# Substitutions in a minibinder against a YtkA-like domain-containing protein

The target is a YtkA-like domain-containing protein from Bacteriovoracales.

Target sequence: MKKLIALTIALFSLNAFSHCPNEIVLEQGELCFNYTWTNGPHLNGAHGGGHHHMMKNTGRPMASTLEVAFWKHGDSTHAPVQIEGLRIYPWMIMNNGMEHGSRPETLTYDSARGIYIVSDLYFSKMMGYWEVRFAVLAGSDFDPKSDYVQKFEVEFK

Starting binder: DVRRDFRAFVAEARAENPDMSAGLILELFANYERTELERSARREGPEAARRLREEFARVIREEAPRL

Predicted structure:
């Protein structure tokens, strides 16, 4: 009982000391965000040690789903913030330096919960690593290679 | 340089999975193609993107039988 309470307090204390788990800097100001995978992340297309038959029968690529909340830096209430022109997209960095995206993602906003939901995220296994990138689209000349304002590397189980 | 990109993509894909099928390689390369076409359309306009699409189609037609 006391050890569980102390562990819980320590976990909450770590979260409380982390007022801005992830920073993103926009023209309108600095925001904080946090994210949670509600489905996945799934790494698709692994050659399956002995599972070639399973790939034929059940090996359809699996979509991942990410939830993202934004709030103003320094706002202890974490009041939800919406970002006009927001795009959250998958990006592959291959070991040879080639870069590419994936299938079109879907971005929606859940106003009741104050969060963005990114669905239809597909991550294929390749030599390299996947990122989730954040951009604010201001015009028609967006370059996904360079015009992101924040990113994180996807860690697969 | 689409042909160079195609050959580099194949090399990386088969370095990760030496037995990767031609069909799967082409499916994954389509993600690269889509990205480059979208970038070309946004930055250079629909005419440039159309020309790039034709170059991708030509390279894939010529290289795929060699996979």

Every structure and outcome here came from computational prediction, and none was measured in an experiment.

## Phenylalanine 9 to lysine, arginine 34 to lysine, arginine 43 to histidine

With these substitutions in place, predicted binding fell sharply from the starting design, the first baseline. Phe9, on the binder's first helix, had packed against target Met94, Met98 and Met126. On its second helix, Arg34 had hydrogen-bonded to the target's Ser102 backbone and Arg43 had formed a salt bridge with target Asp143. The variant could not be placed reliably, perhaps because a charged lysine suits those greasy methionines poorly.

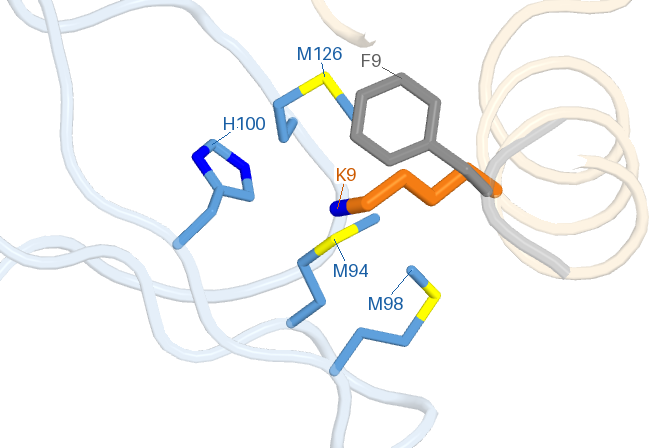
Phenylalanine 9 to lysine, laid onto the baseline pose near target Met94, Met98, His100 and Met126, with the old side chain gray, the new one orange and target residues blue. The close-ups each come from a single predicted structure, whose polar contacts are dashed; some don't hold up in repeat predictions, and the text doesn't count them.

## Asparagine 17 to histidine, leucine 28 to phenylalanine, asparagine 31 to arginine

These changes yielded a much looser predicted binder, with no dependable pose. The binder's loop residue Asn17 had rested on target His47, while second-helix Leu28 and Asn31 lay against target Ser124 and Ser102. All three replacements were larger, so crowding is a possible cause.

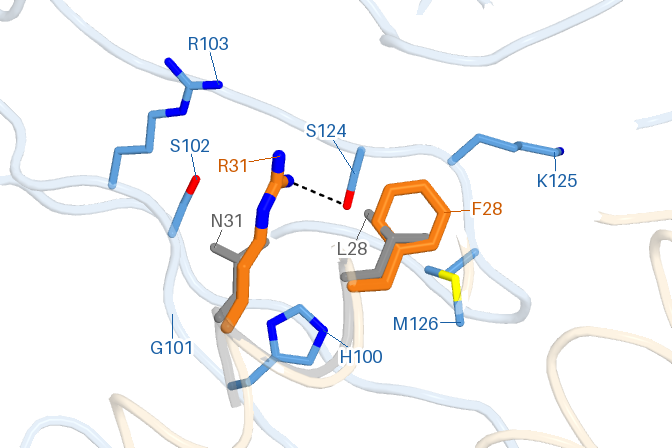
Asparagine 31 to arginine and leucine 28 to phenylalanine, near target Ser102 and Ser124.

## Glutamate 12 to arginine, methionine 20 to proline

Carrying Arg12 and Pro20, the binder was predicted to be far weaker, and its position became uncertain. First-helix Glu12 had packed against target Met94, Asn96 and Met127, whereas Met20 had no steady contact. Either the charge reversal or a proline stiffening the binder's loop could have been responsible.

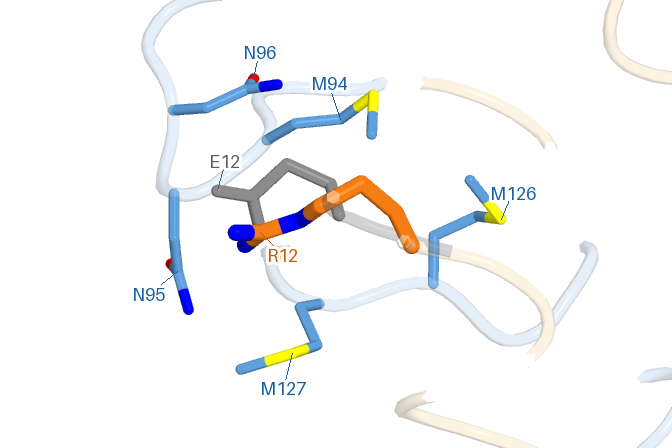
Glutamate 12 to arginine, near target Met94, Asn96 and Met127.

## Glutamate 12 to asparagine, threonine 35 to glutamine, arginine 39 to tyrosine

Once these were introduced, the modelled interaction weakened. Asn12 kept its packing and added a hydrogen bond to the target's Met127 backbone. Gln35 stayed on target Trp91, but its backbone hydrogen bond moved from target Gly101 to Glu99. Neutral Tyr39 gave up the salt bridge to target Asp143, and binder Arg43 lost its own, which plausibly outweighed the gain.

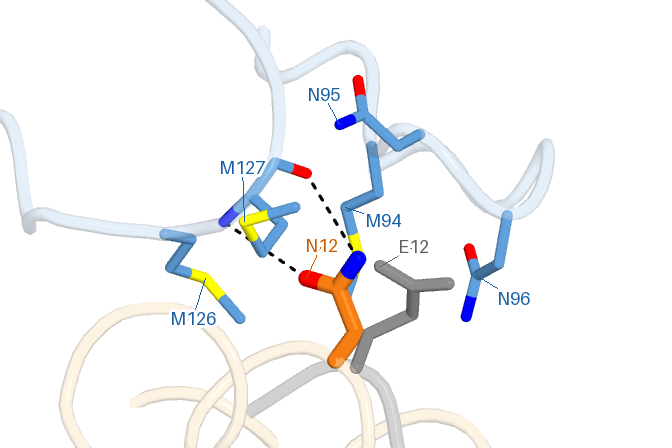
Glutamate 12 to asparagine, near target Met94, Asn96 and Met127.

## Alanine 15 to aspartate, tyrosine 32 to valine

Following this pair, the target was predicted to be bound less well. Binder position 15 still only grazed target Met127, and Val32 met target Met98 and His100 as Tyr32 had. The contacts leave the loss unexplained, although valine offers less surface and is less comfortable in a helix.

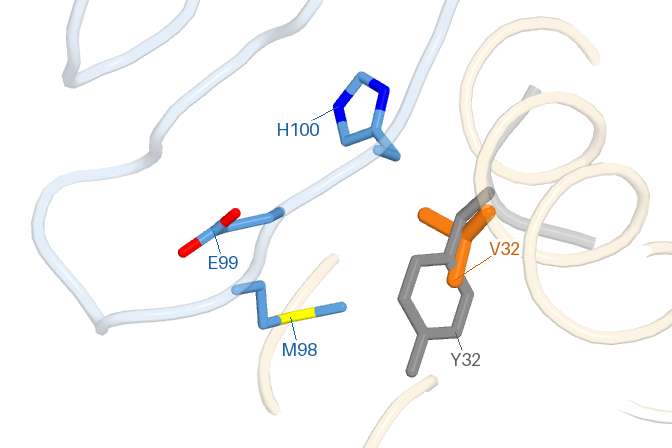
Tyrosine 32 to valine, near target Met98, Glu99 and His100.

## Alanine 15 to arginine, threonine 35 to serine, glutamate 44 to glycine

The predicted outcome was a gain of affinity, and this variant became the baseline. Arg15 only brushed target Asn95, and position 44 had no steady contact before or after. Ser35 packed against target His100 as well as Trp91, and binder Glu38 gained a salt bridge to target Arg87. No single substitution could be credited.

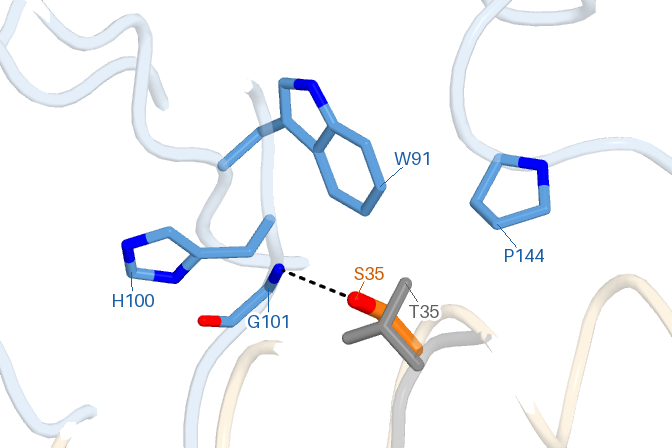
Threonine 35 to serine, near target Trp91, His100 and Gly101.

## Phenylalanine 9 to arginine, glutamate 38 to arginine, arginine 43 to glutamate

With these in place, predicted binding dropped steeply and no reliable pose emerged. Binder Glu38 had paired with target Arg87, and binder Arg43 with target Asp143, so both reversals could have turned attraction into repulsion. Arg9 also put a charge where a ring had met the target's methionines.

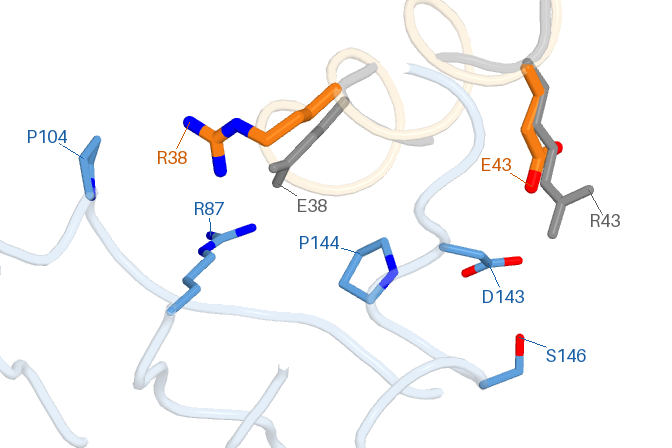
Glutamate 38 to arginine and arginine 43 to glutamate, laid onto the baseline pose near target Arg87 and Asp143.

## Glutamate 16 to aspartate, arginine 34 to histidine, arginine 43 to phenylalanine

This combination gave a far looser binder in the model. First-helix Asp16 traded a hydrogen bond to target Asn95 for a salt bridge to target Lys125. His34 lost arginine's hold on target Ser102 and Pro104, and Phe43 touched target Asp143 without pairing with its charge. The arginines' reach and charge were probably missed.

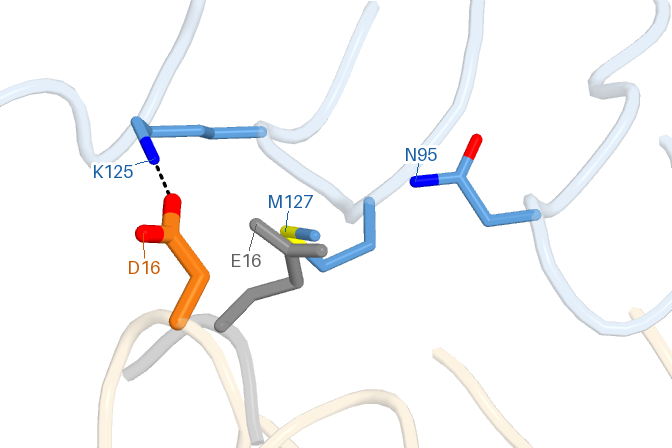
Glutamate 16 to aspartate, near target Asn95, Lys125 and Met127.

## Leucine 28 to asparagine, arginine 43 to leucine

Carrying Asn28 and Leu43, the binder was expected to be much weaker. Asn28 kept leucine's contact with target Met126, reached His100 and hydrogen-bonded to Ser124. Leu43, however, lost the salt bridge to target Asp143, and binder Arg39 and Arg42 lost packing along the same target loop. Loosening there may have cost more than Asn28 supplied.

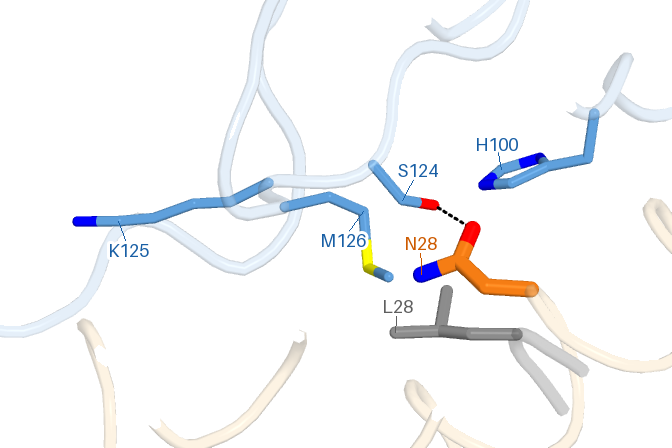
Leucine 28 to asparagine, near target His100, Ser124 and Met126.

## Phenylalanine 9 to tyrosine, arginine 15 to alanine

Once these were made, the predicted interaction strengthened, and both were carried forward. Tyr9 preserved the packing on target Met94, Met98 and Met126, and also packed against and hydrogen-bonded to target His100. Binder Ala13 and Glu16 gained contact with target Met126. Position 15 stayed peripheral, making tyrosine's hydroxyl the likelier explanation, though it was not tested alone.

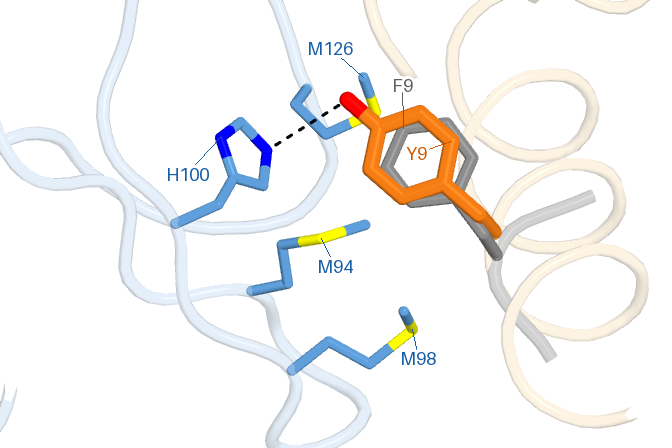
Phenylalanine 9 to tyrosine, near target Met94, Met98, His100 and Met126.

## Aspartate 5 to glutamate, glutamate 16 to aspartate

Following this exchange, the target was bound less well in the prediction. Binder position 5 barely reached target Met98 in either form. Asp16 retained the salt bridge to target Lys125 and contact with Met127, but stopped packing on Lys125 and Met126. Glutamate's extra methylene seems to have offered something that charge alone did not.

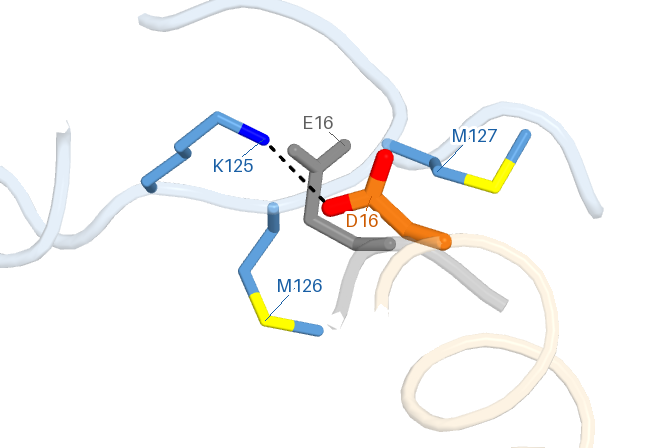
Glutamate 16 to aspartate, near target Lys125, Met126 and Met127.

## Leucine 28 to serine, asparagine 31 to threonine, tyrosine 32 to leucine

The prediction was a large loss of affinity. Ser28 only skimmed target Ser124, where leucine had packed, and Leu32 kept target His100 but lost Met98. Thr31 made hydrogen bonds to target His100 and the Gly101 backbone, yet these apparently could not make up for the thinner packing along the second helix.

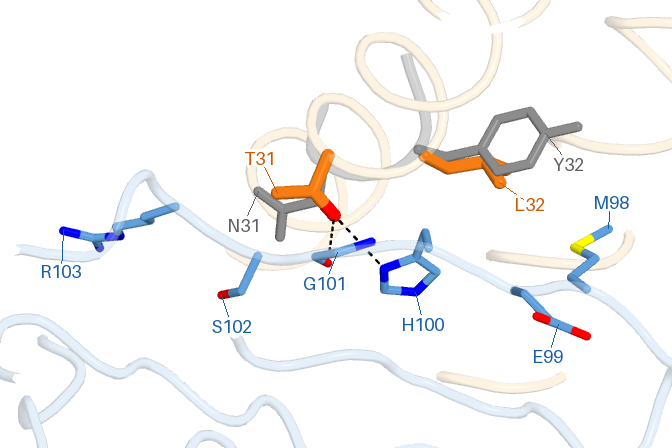
Asparagine 31 to threonine and tyrosine 32 to leucine, near target Met98, His100, Gly101 and Ser102.

## Leucine 28 to lysine, asparagine 31 to threonine

With Lys28 and Thr31 in place, predicted binding fell. Lys28 replaced leucine's packing on target Ser124 with hydrogen bonds to that residue and the Lys125 backbone, and leaned on target Met126. Thr31 hydrogen-bonded to target His100, but binder Arg34 lost its bond to target Ser102. The new polar contacts may not have repaid the cost of shedding water.

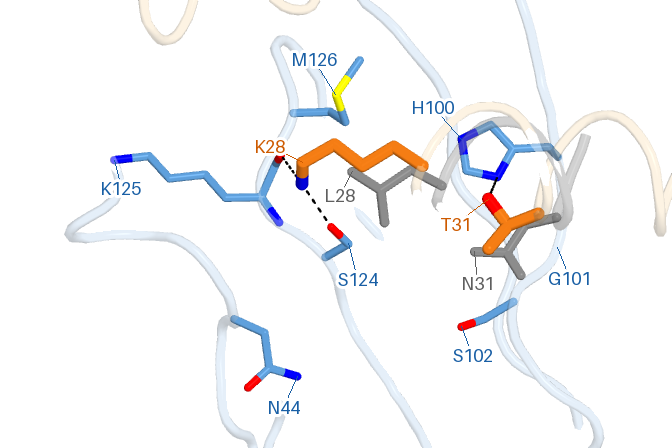
Asparagine 31 to threonine and leucine 28 to lysine, near target His100, Ser102, Ser124 and Lys125.

## Alanine 13 to valine, asparagine 31 to alanine

These substitutions produced a much looser predicted binder. Ala13 had packed on target Met126, but Val13 only grazed target Met94, and binder Tyr9 lost Met126 too. Ala31 kept target Ser102 but no longer reached His100. Extra bulk may have disturbed the first helix while the second lost useful surface.

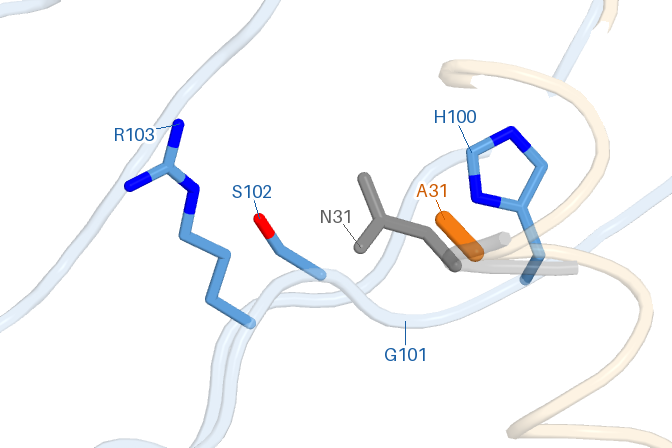
Asparagine 31 to alanine, near target His100 and Ser102.

## Glutamate 12 to isoleucine, tyrosine 32 to aspartate

Carrying Ile12 and Asp32, the binder was predicted to be far weaker and had no trustworthy pose. Isoleucine put a branched, nonpolar group where Glu12 had met target Met94, Asn96 and Met127. Aspartate replaced the ring covering target Met98 and His100 with a small charge, probably a poor match.

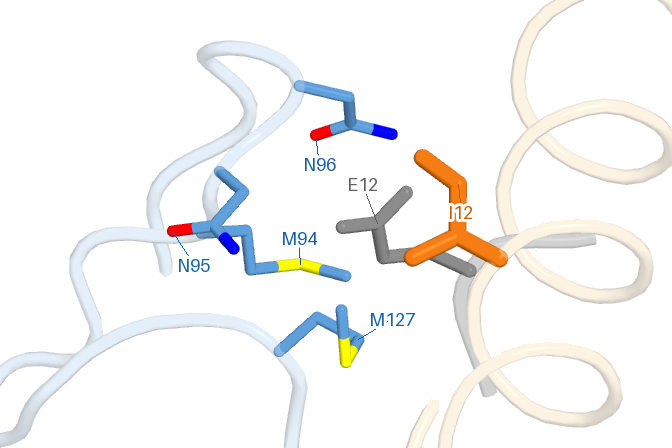
Glutamate 12 to isoleucine, laid onto the baseline pose near target Met94, Asn96 and Met127.

## Serine 35 to threonine, proline 46 to valine

Once these were introduced, the computed interaction strengthened, giving a new baseline. Thr35, like serine, packed on target Trp91 and His100 and hydrogen-bonded to the Gly101 backbone. Position 46, in the binder's third helix, had no steady contact in either form. The contacts do not explain the gain.

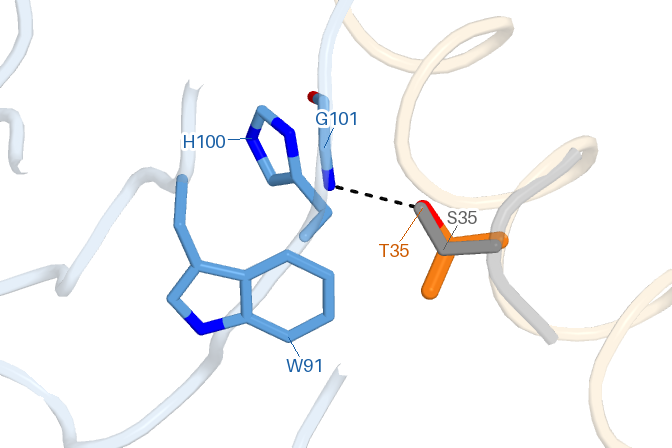
Serine 35 to threonine, near target Trp91, His100 and Gly101.

## Tyrosine 9 to phenylalanine, asparagine 31 to arginine

Following these changes, the target was expected to be bound far less well. Phe9 kept the packing but lacked the hydrogen bond to target His100. Arg31 left His100 and bonded to the target's Ser102 backbone, while binder Arg34 lost its bond there, suggesting that the arginines competed.

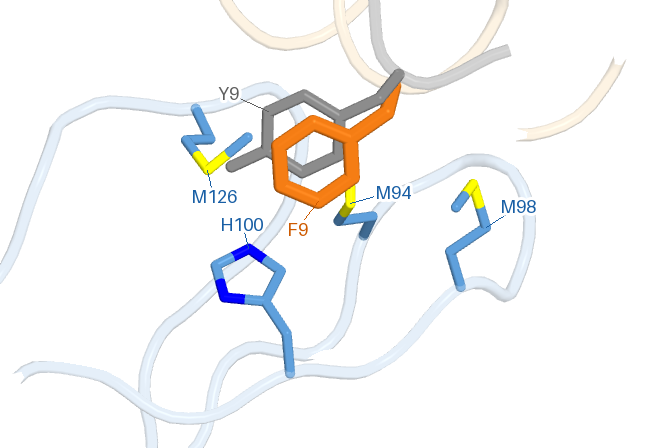
Tyrosine 9 to phenylalanine, near target Met94, Met98, His100 and Met126.

## Tyrosine 9 to tryptophan, arginine 42 to glutamine

The predicted result was a steep loss of affinity. Trp9 covered the same target residues without hydrogen-bonding to His100. Second-helix Arg42 had packed on target Phe142 and bonded to its backbone, whereas the shorter Gln42 hardly reached it. Both ends of the interface thus gave something up.

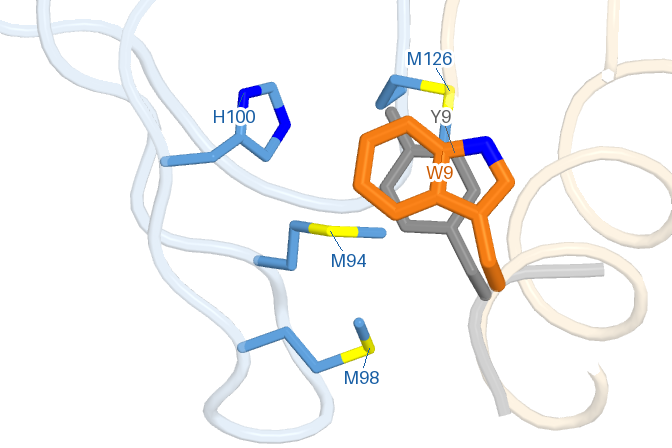
Tyrosine 9 to tryptophan, near target Met94, Met98, His100 and Met126.

## Tyrosine 9 to phenylalanine, alanine 13 to leucine

With Phe9 and Leu13 in place, predicted binding fell sharply. Leu13 still touched target Met126, but Phe9 lost both Met126 and His100, and binder Glu16, Leu28 and Asn31 also shed contacts. The larger leucine may have propped the surfaces apart.

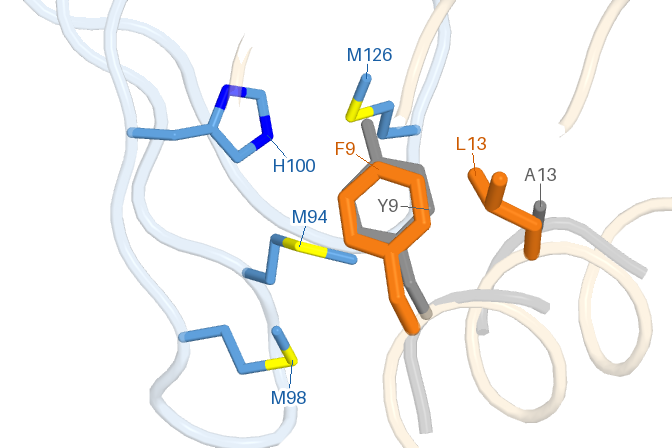
Tyrosine 9 to phenylalanine and alanine 13 to leucine, near target Met94, Met98, His100 and Met126.

## The final design and what the target wants

The best design came from the variant with Thr35 and Val46: DVRRDFRAYVAEARAENPDMSAGLILELFANYERTELERSARRGGVEAARRLREEFARVIREEAPRL

Its modelled interface was confident, and its predicted binding was far better than at the start. Positions 15 and 35 had reverted, leaving phenylalanine 9 to tyrosine, glutamate 44 to glycine and proline 46 to valine as the net changes.

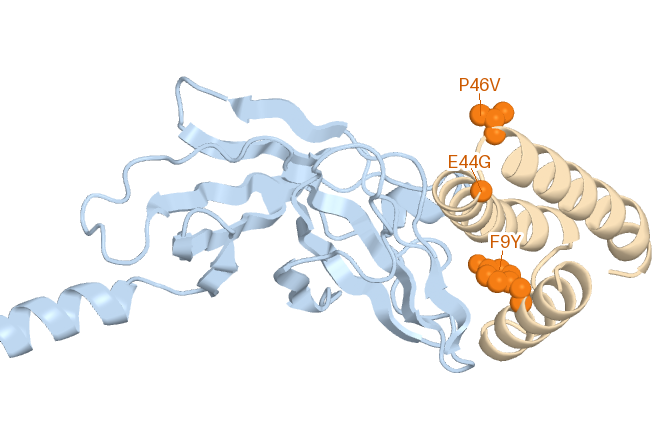
The final complex, with the target pale blue, the binder pale orange and side chains that differ from the start as orange spheres.

Because substitutions always came in groups, preferences at single positions are inferences. On the binder's first helix, the predictions favored tyrosine at 9, with its ring on the target's methionines and a hydrogen bond to His100. They also favored a small alanine at 13 against target Met126, and glutamates at 12 and 16, the latter long enough both to pack and to pair with target Lys125.

On the second helix, they favored Leu28 against target Ser124, Asn31 and Tyr32 around target His100, and a small hydroxyl-bearing residue at 35 beside target Trp91 and Gly101. Arginines suited 34, 39 and 42, reaching target Ser102, Asp143 and Phe142 respectively. Every variant that replaced binder Arg43 also fared worse, although its salt bridge was not among the final contacts.

The predictions argued against charge at binder position 9, bulk at 13, smaller side chains at 32, reversing the charges that face target Arg87 and Asp143, and trading established packing for extra hydrogen bonds.